# Varying an antibody Fv against the RecR Toprim domain

The surface covered by this antibody Fv was a mostly helical patch on the Toprim domain of recombination protein RecR from Finegoldia magna. Phenylalanines, leucines and a valine lay there among several glutamates, a lysine and an asparagine.

Target sequence: SVITVVEDSMNVISIEKTGEYNGKYHVLGGLLSPRDNIAPQDLNLENLFLRCKKDYVKEVILALSPTTNGDLTTNFIIEVLKNEEYNVKVSRIAMGVP

Starting Fv: VH: QVQLQESGPGLVKPSETLSLTCTVSGFSVSSASWHWVRQAPGKGLEWLGVITSSRFTNYNTPFTSRLTISVDTSKNQFSLKLSSVTAADTAVYYCARALRGGLDHWGQGTLVTVSS VL: EIVLTQSPDFQSVTPKEKVTITCRASQSVLDALHWYQQKPDQSPKLLIKHASTLQSGIPSRFSGSGSGTDFTLTINSLEAEDAATYYCQQDFLLRVTFGQGTKLEIK

Folding the sequences together gives this model.
Amino acid sequence: SVITVVEDSMNVISIEKTGEYNGKYHVLGGLLSPRDNIAPQDLNLENLFLRCKKDYVKEVILALSPTTNGDLTTNFIIEVLKNEEYNVKVSRIAMGVP
Amino acid sequence: QVQLQESGPGLVKPSETLSLTCTVSGFSVSSASWHWVRQAPGKGLEWLGVITSSRFTNYNTPFTSRLTISVDTSKNQFSLKLSSVTAADTAVYYCARALRGGLDHWGQGTLVTVSS
Amino acid sequence: EIVLTQSPDFQSVTPKEKVTITCRASQSVLDALHWYQQKPDQSPKLLIKHASTLQSGIPSRFSGSGSGTDFTLTINSLEAEDAATYYCQQDFLLRVTFGQGTKLEIK
Repeated sequence: SVITVVEDSMNVISIEKTGEYNGKYHVLGGLLSPRDNIAPQDLNLENLFLRCKKDYVKEVILALSPTTNGDLTTNFIIEVLKNEEYNVKVSRIAMGVP
Repeated sequence: QVQLQESGPGLVKPSETLSLTCTVSGFSVSSASWHWVRQAPGKGLEWLGVITSSRFTNYNTPFTSRLTISVDTSKNQFSLKLSSVTAADTAVYYCARALRGGLDHWGQGTLVTVSS
Repeated sequence: EIVLTQSPDFQSVTPKEKVTITCRASQSVLDALHWYQQKPDQSPKLLIKHASTLQSGIPSRFSGSGSGTDFTLTINSLEAEDAATYYCQQDFLLRVTFGQGTKLEIK
């Protein structure tokens, strides 16, 4: 299966409006932010990685904001997937600006 | 053959900065995650932090205000700076590599003593 | 912080017997749990990664099992050279903690 990782539920609406995606979503609930003291344990990351192990996910699409915090969060997720040997393809799309 | 070797002063005065370097041979420092771990005499292993191939750093909570880990790609090295040391920082310091999880290569360790 | 609690802290064991060491995590680490052997005055050596994957060069008498919060290292038919301290370690979400260690001695 395919999971698209988004920052919040409004991002789901934006992707659904394209009409071109038929996979599932994972909503993080935010982005990593050293300045705002938002650490990995503050986000819905444990459940993402659990889904990747349990649901035989073939691909993870990272659809996070093209901001400093979005890039930080994207890179973090990629490093965890690599470090813990998940058997998934990882892709990134730029979250569209309206 | 991947080899890691710690280097630096074995004696550091209280309140000063402990500075160590890990020299990596047989593997590019840019291609893995690199950890520092220490072990006080007679005690267990204590993780200090990691720097990943993308340069993301993560430090153990008690050390976040005092610890810096960095990479020097031109010398194929990574380093540790721990500021404001006390006697409690006396330990054997290890550098270690993580490639796809676990610490699969370790340096031999270097004893750092914090004393006047 | 994820705390790893090993059991037992210390065990004196007769050669050729089976040894079981447990590691309990305060919260799930999925399979991000690794085992190390450390002999006196030596660096730790990775035995098992991701709960059950035996590392190259490690004797097949070592095995690991578990997931989530409960993990076990097993040494089938203990040998004299296995006298050492054993540590579990997790790296879930790129943050690391170690168990307190289990010291094995040979009778």

All structures and binding outcomes here were computed by a structure predictor, not measured. Binder residues are marked HC (heavy chain) or LC (light chain), unmarked residues belong to the target, and numbering is sequential along each chain. Every round started from the current lead and was compared with it, and swaps carried forward only where stated.

## Round 1: LC 92

The first swap put tyrosine in place of LC Phe92, which rested against target Glu46. The variant underperformed in silico. It could not be placed reliably on the target, so no contacts explained the cost of the added hydroxyl.

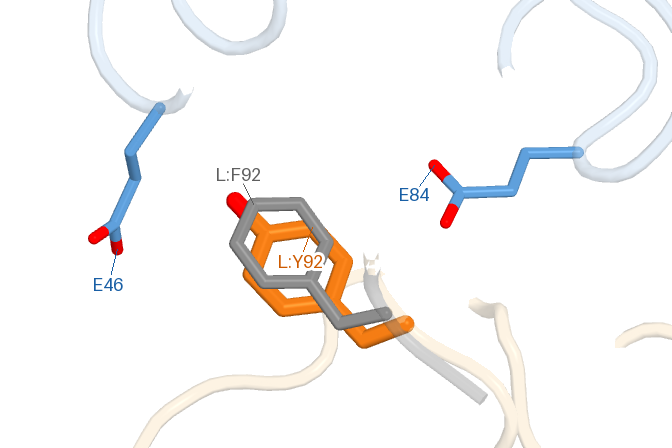
Tyrosine (orange) in place of LC Phe92 (gray), with target Glu46 and Glu84 in blue. Dashes in these pictures mark polar contacts in a single prediction; only those that persist from model to model count as bonds in the text.

## Round 2: HC 33

Tyrosine went in place of HC Ser33, which only grazed Glu79. This was predicted to be very harmful. The binding mode became uncertain, perhaps because the ring needed more room than the site offered.

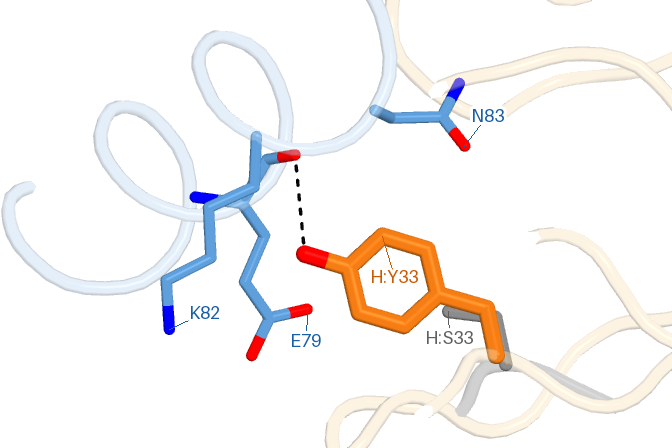
Tyrosine in place of HC Ser33, with target Glu79, Lys82 and Asn83.

## Round 3: HC 52

Histidine was tried in place of HC Thr52, which lay against Glu79. The swap was predicted to be harmless, and the lead stood. Histidine kept that contact. HC Ser53 lost its hydrogen bond to Glu79, possibly offset as LC Leu94 reached that glutamate and LC Ser28 bonded to Glu46.

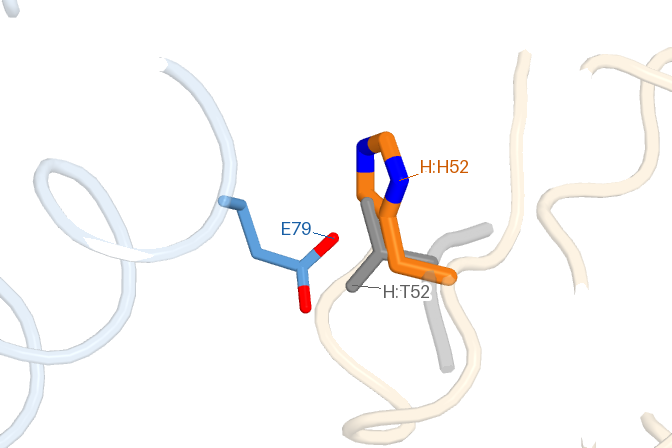
Histidine in place of HC Thr52, with target Glu79.

## Round 4: HC 58

This round put leucine in place of HC Asn58, which had no consistent partner on the target. The variant outperformed the start in silico and became the current lead.

Leucine made no steady contact either, suggesting an indirect effect. HC Ser33 and HC Thr52 engaged Asn83, and the hydrogen bond to Glu79 passed from HC Ser53 to HC Thr52. Meanwhile, HC Phe56 left Leu72 and HC Gly101 lost one bond to Asn83.

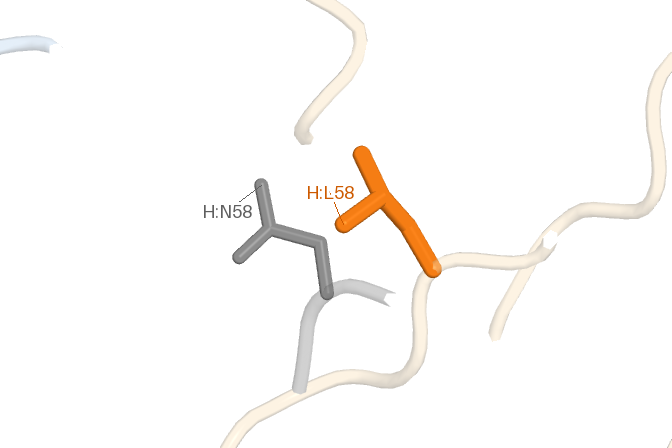
Leucine in place of HC Asn58, with no target residue near enough to draw.

## Round 5: HC 56, LC 30 and LC 95

Three swaps came together: tyrosine in place of HC Phe56, then touching Glu79; isoleucine in place of LC Leu30, against Phe49 and Leu50; and threonine in place of LC Arg95, which lacked a steady contact. Expected to be a stronger binder, this design took over as lead.

HC Tyr56 nestled among Leu32, Pro40, Leu72 and Phe76, LC Ile30 added Lys53, and LC Thr95 stayed unengaged. HC Ser33 and HC Ser53 now bonded to Glu79. A ring suits such a nonpolar cluster, but the gain could not be assigned to one swap.

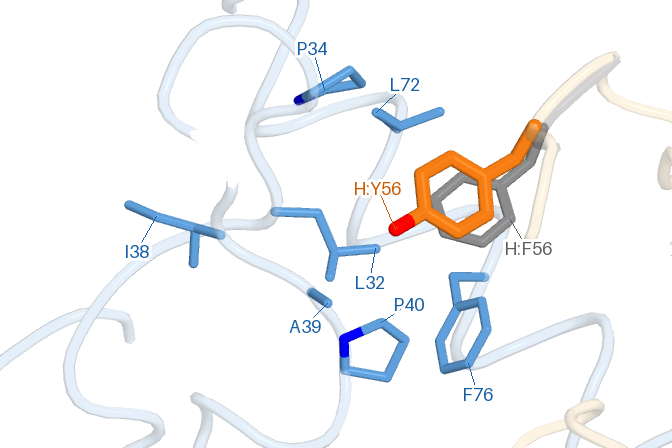
Tyrosine in place of HC Phe56, with the old binder laid onto the new pose near target Leu32, Pro40, Leu72 and Phe76.

## Round 6: HC 52, LC 30 and LC 94

Histidine went in place of HC Thr52, beside Glu79; glutamate in place of LC Ile30, against Phe49, Leu50 and Lys53; and tyrosine in place of LC Leu94, against Phe76, Glu79, Val80 and Asn83. The combination underperformed badly in silico, with no dependable pose. Histidine alone had been tolerated earlier, so suspicion fell on the charge and bulk added at the two LC sites.

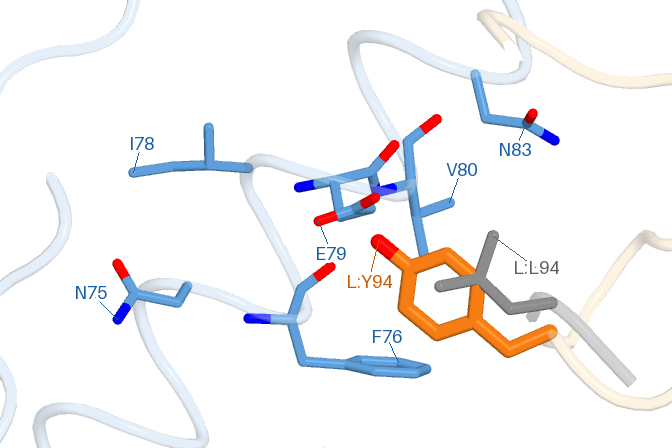
Tyrosine in place of LC Leu94, laid onto the earlier pose near target Phe76, Glu79, Val80 and Asn83.

## Round 7: LC 91

Next came glutamate in place of LC Asp91, which hydrogen-bonded to Asn83 close to the like-charged Glu84. The result was expected to be a weaker binder. The bond survived, but the longer acid pressed against Glu84, plausibly increasing repulsion. LC Gln27 also lost Glu46, and LC Leu93 lost Leu45.

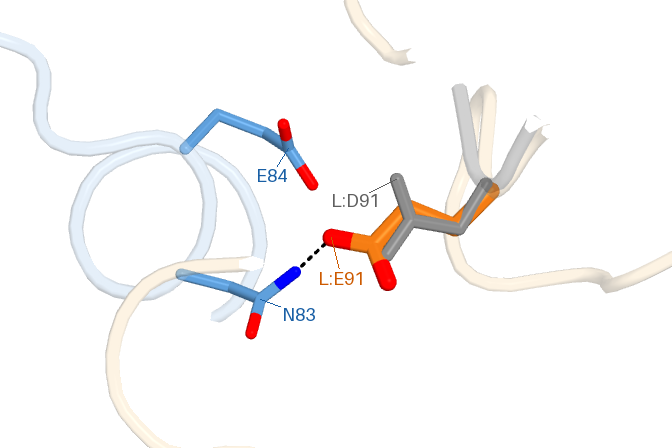
Glutamate in place of LC Asp91, with target Asn83 and Glu84.

## Round 8: LC 91

Threonine was then put in place of LC Asp91, the same partner of Asn83. The swap was predicted to be harmful. Threonine bonded to Glu84 instead, HC Gly101 lost a bond to Asn83, HC Tyr56 left Leu32, and HC Leu58 lost a contact it had acquired with Pro40. Holding Asn83 apparently mattered more than relieving repulsion.

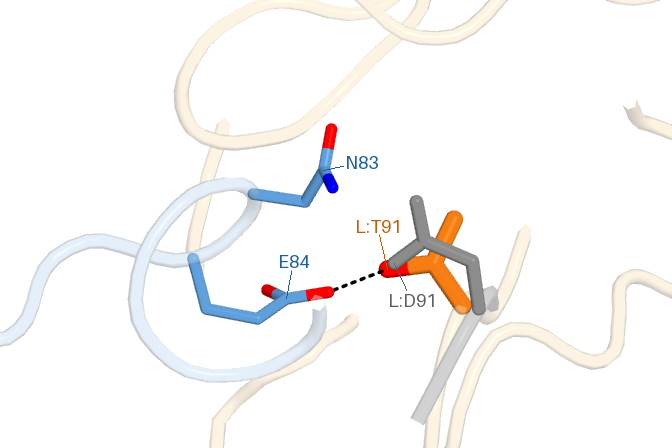
Threonine in place of LC Asp91, with target Asn83 and Glu84.

## Round 9: HC 52

Lysine went in place of HC Thr52, still resting on Glu79. In silico, the variant underperformed by a wide margin. No trustworthy complex emerged despite the complementary charge. A site that accepted threonine and histidine may not have accommodated a long, charged chain.

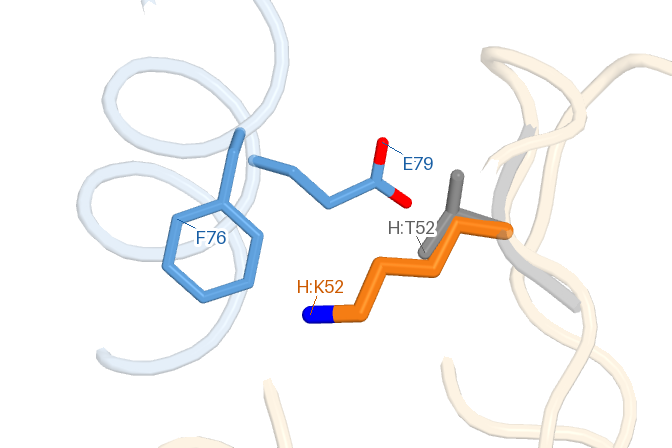
Lysine in place of HC Thr52, laid onto the earlier pose near target Phe76 and Glu79.

## Round 10: HC 33

Leucine was tried in place of HC Ser33, now hydrogen-bonded to Glu79. The swap was predicted to be helpful and was carried forward. Leucine gave up that bond and leaned on Asn83, while LC Leu94 lost touch with Glu79. Moderate nonpolar bulk probably filled this space better than serine had.

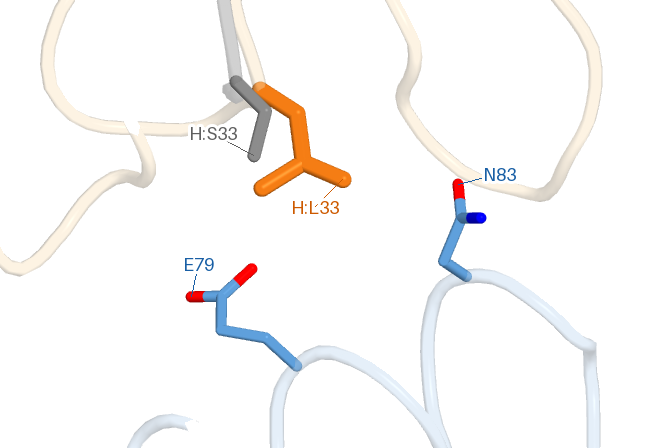
Leucine in place of HC Ser33, with target Glu79 and Asn83.

## Round 11: LC 92

The new lead received tyrosine in place of LC Phe92, which by now touched both Glu46 and Phe49. It underperformed in silico, as in round 1. Tyrosine kept only Glu46, suggesting that its hydroxyl drew the ring away from its aromatic partner.

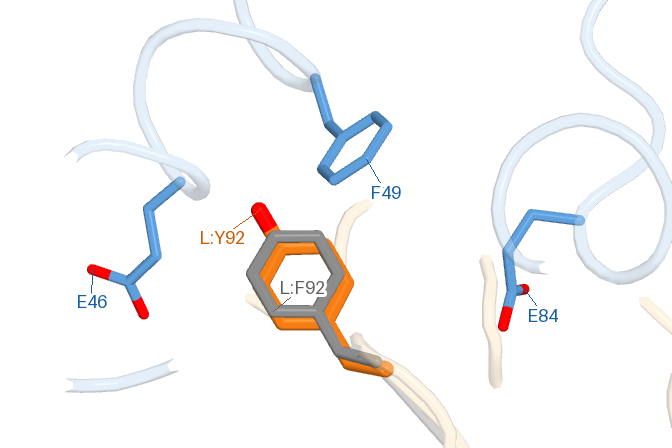
Tyrosine in place of LC Phe92, with target Glu46, Phe49 and Glu84.

## Round 12: HC 56, LC 91 and LC 94

This round combined arginine in place of HC Tyr56, in the cluster around Leu72; asparagine in place of LC Asp91, bonded to Asn83; and phenylalanine in place of LC Leu94, against Phe76, Val80 and Asn83. The design was expected to be a much weaker binder. Its placement was unreliable, and although charge in the cluster or crowding near Val80 could have been responsible, no swap was isolated.

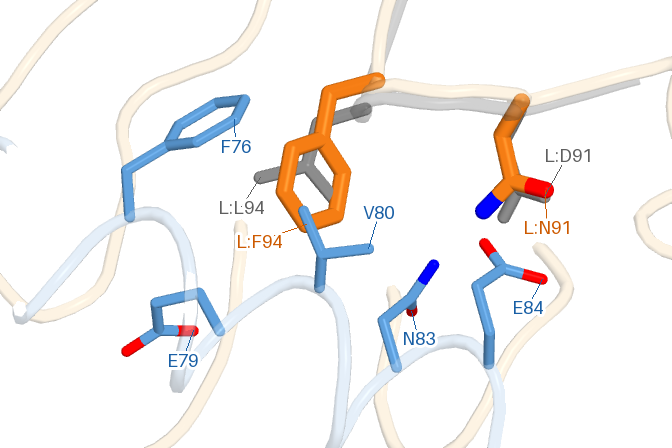
Phenylalanine in place of LC Leu94 and asparagine in place of LC Asp91, laid onto the earlier pose near target Phe76, Val80, Asn83 and Glu84.

## Round 13: HC 56

Valine went in place of HC Tyr56, which spanned Leu32, Pro40, Leu72 and Phe76. This was predicted to be harmful. Valine reached only Leu72, so nonpolar character seemed insufficient without the ring's reach.

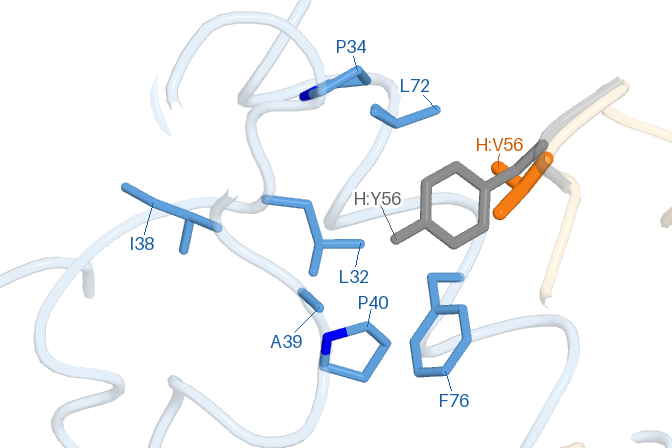
Valine in place of HC Tyr56, with target Leu32, Pro40, Leu72 and Phe76.

## Round 14: HC 56, LC 93 and LC 94

The swaps were tryptophan in place of HC Tyr56, in that same cluster; valine in place of LC Leu93, against Phe49; and phenylalanine in place of LC Leu94, against Phe76, Val80 and Asn83. Together they underperformed severely in silico, leaving the pose unresolved. Every design with a ring at LC 94 had fared this way, which hinted at crowding, though other swaps were always present.

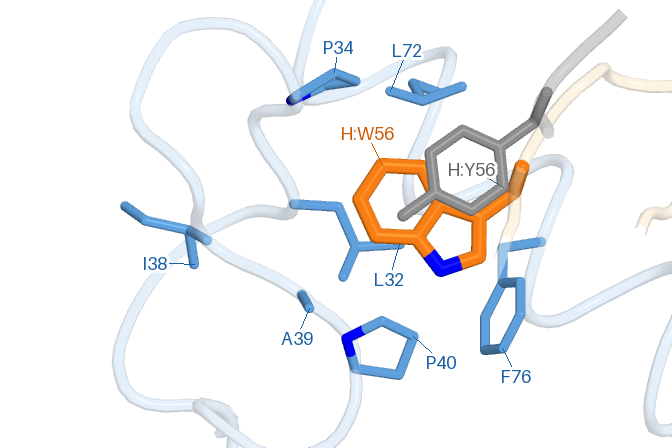
Tryptophan in place of HC Tyr56, with target Leu32, Pro40, Leu72 and Phe76.

## Round 15: HC 33

Tyrosine was put in place of HC Leu33, which leaned on Asn83. A far weaker binder was predicted. The ring still touched Asn83 and even hydrogen-bonded to the side chain and backbone of Glu79. However, amid other shifts, HC Ser53 lost Glu79, HC Ser54 lost Asn75 and HC Tyr56 lost Leu32, as though the bulk had displaced the neighbouring loop.

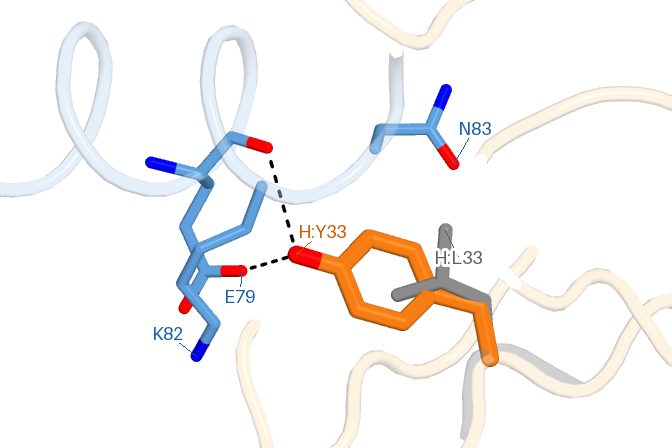
Tyrosine in place of HC Leu33, with the old binder laid onto the new pose near target Glu79, Lys82 and Asn83.

## Round 16: HC 33, HC 101 and LC 31

Asparagine went in place of HC Leu33, against Asn83; serine in place of HC Gly101, whose backbone bonded twice to Asn83; and serine in place of LC Asp31, salt-bridged to Lys53. The set was predicted to be very harmful.

HC Asn33 bonded to Glu79 and LC Ser31 to Glu85, while HC Ser101 scarcely reached Asn83. HC Arg100 and LC Lys49 both lost Glu85. Disruption around Asn83 and Glu85 was a plausible cause.

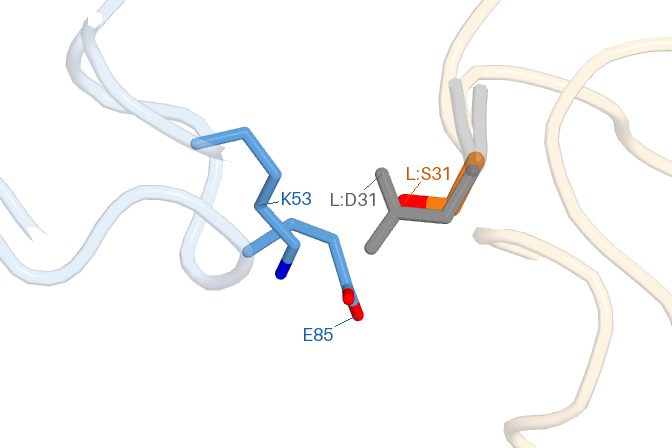
Serine in place of LC Asp31, with target Lys53 and Glu85.

## Round 17: LC 31

Serine alone was tried in place of LC Asp31, which paired with Lys53 near the like-charged Glu84. The variant roughly matched the current lead in silico and was not adopted. Serine made no lasting contact, so reduced repulsion may have balanced the lost bridge. This pointed to one or both HC swaps as the trouble in round 16.

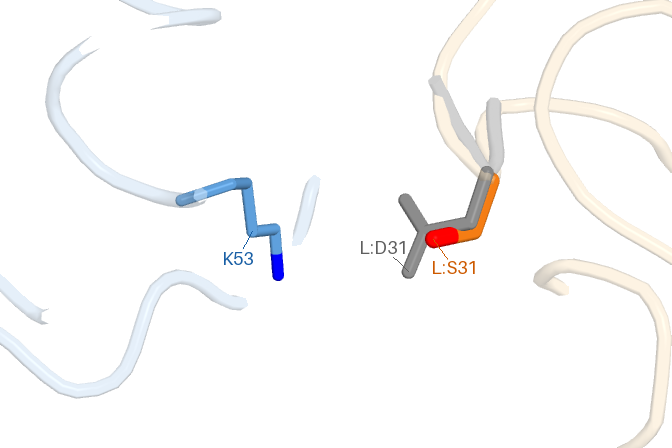
Serine in place of LC Asp31, with target Lys53.

## The best design and what the target wants

The round 10 design ranked highest and was expected to be a far stronger binder than the start. It carried HC Leu33, HC Tyr56, HC Leu58, LC Ile30 and LC Thr95.

Final Fv: VH: QVQLQESGPGLVKPSETLSLTCTVSGFSVSSALWHWVRQAPGKGLEWLGVITSSRYTLYNTPFTSRLTISVDTSKNQFSLKLSSVTAADTAVYYCARALRGGLDHWGQGTLVTVSS VL: EIVLTQSPDFQSVTPKEKVTITCRASQSVIDALHWYQQKPDQSPKLLIKHASTLQSGIPSRFSGSGSGTDFTLTINSLEAEDAATYYCQQDFLLTVTFGQGTKLEIK

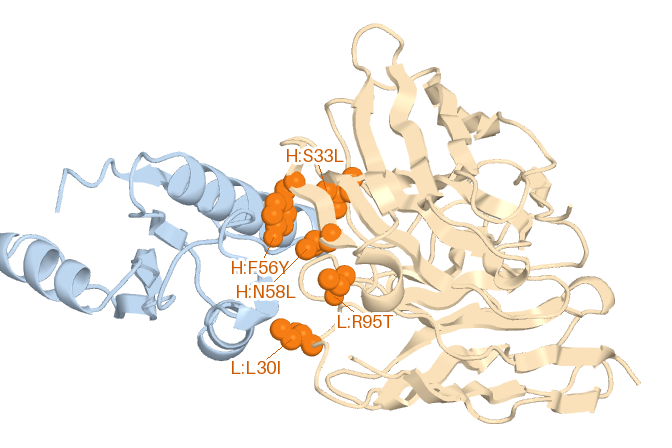
The whole final complex, with the target pale blue, the binder pale orange and side chains that differ from the start as orange spheres.

The predictions favored well-fitted cover for the target's nonpolar surface. Tyrosine at HC 56 spanned Leu32, Pro40, Leu72 and Phe76, with leucine at HC 58 alongside. LC Ile30, LC Phe92 and LC Leu93 surrounded Phe49, and LC Leu94 covered Phe76 and Val80.

They also favored holding Asn83 with leucine at HC 33, the glycine backbone at HC 101 and a short acid at LC 91. HC Thr52 and HC Ser53 met Glu79, while HC Arg100, LC Lys49 and LC His50 met Glu85. The salt bridge to Lys53 appeared dispensable.

The modelling argued against tyrosine at HC 33 or LC 92, lysine at HC 52, valine at HC 56, and glutamate or threonine at LC 91. Rings at LC 94 were suspect, but only from combined swaps. Overall, the predictions seemed to favor side chains of fitting size over extra hydrogen bonds or complementary charge.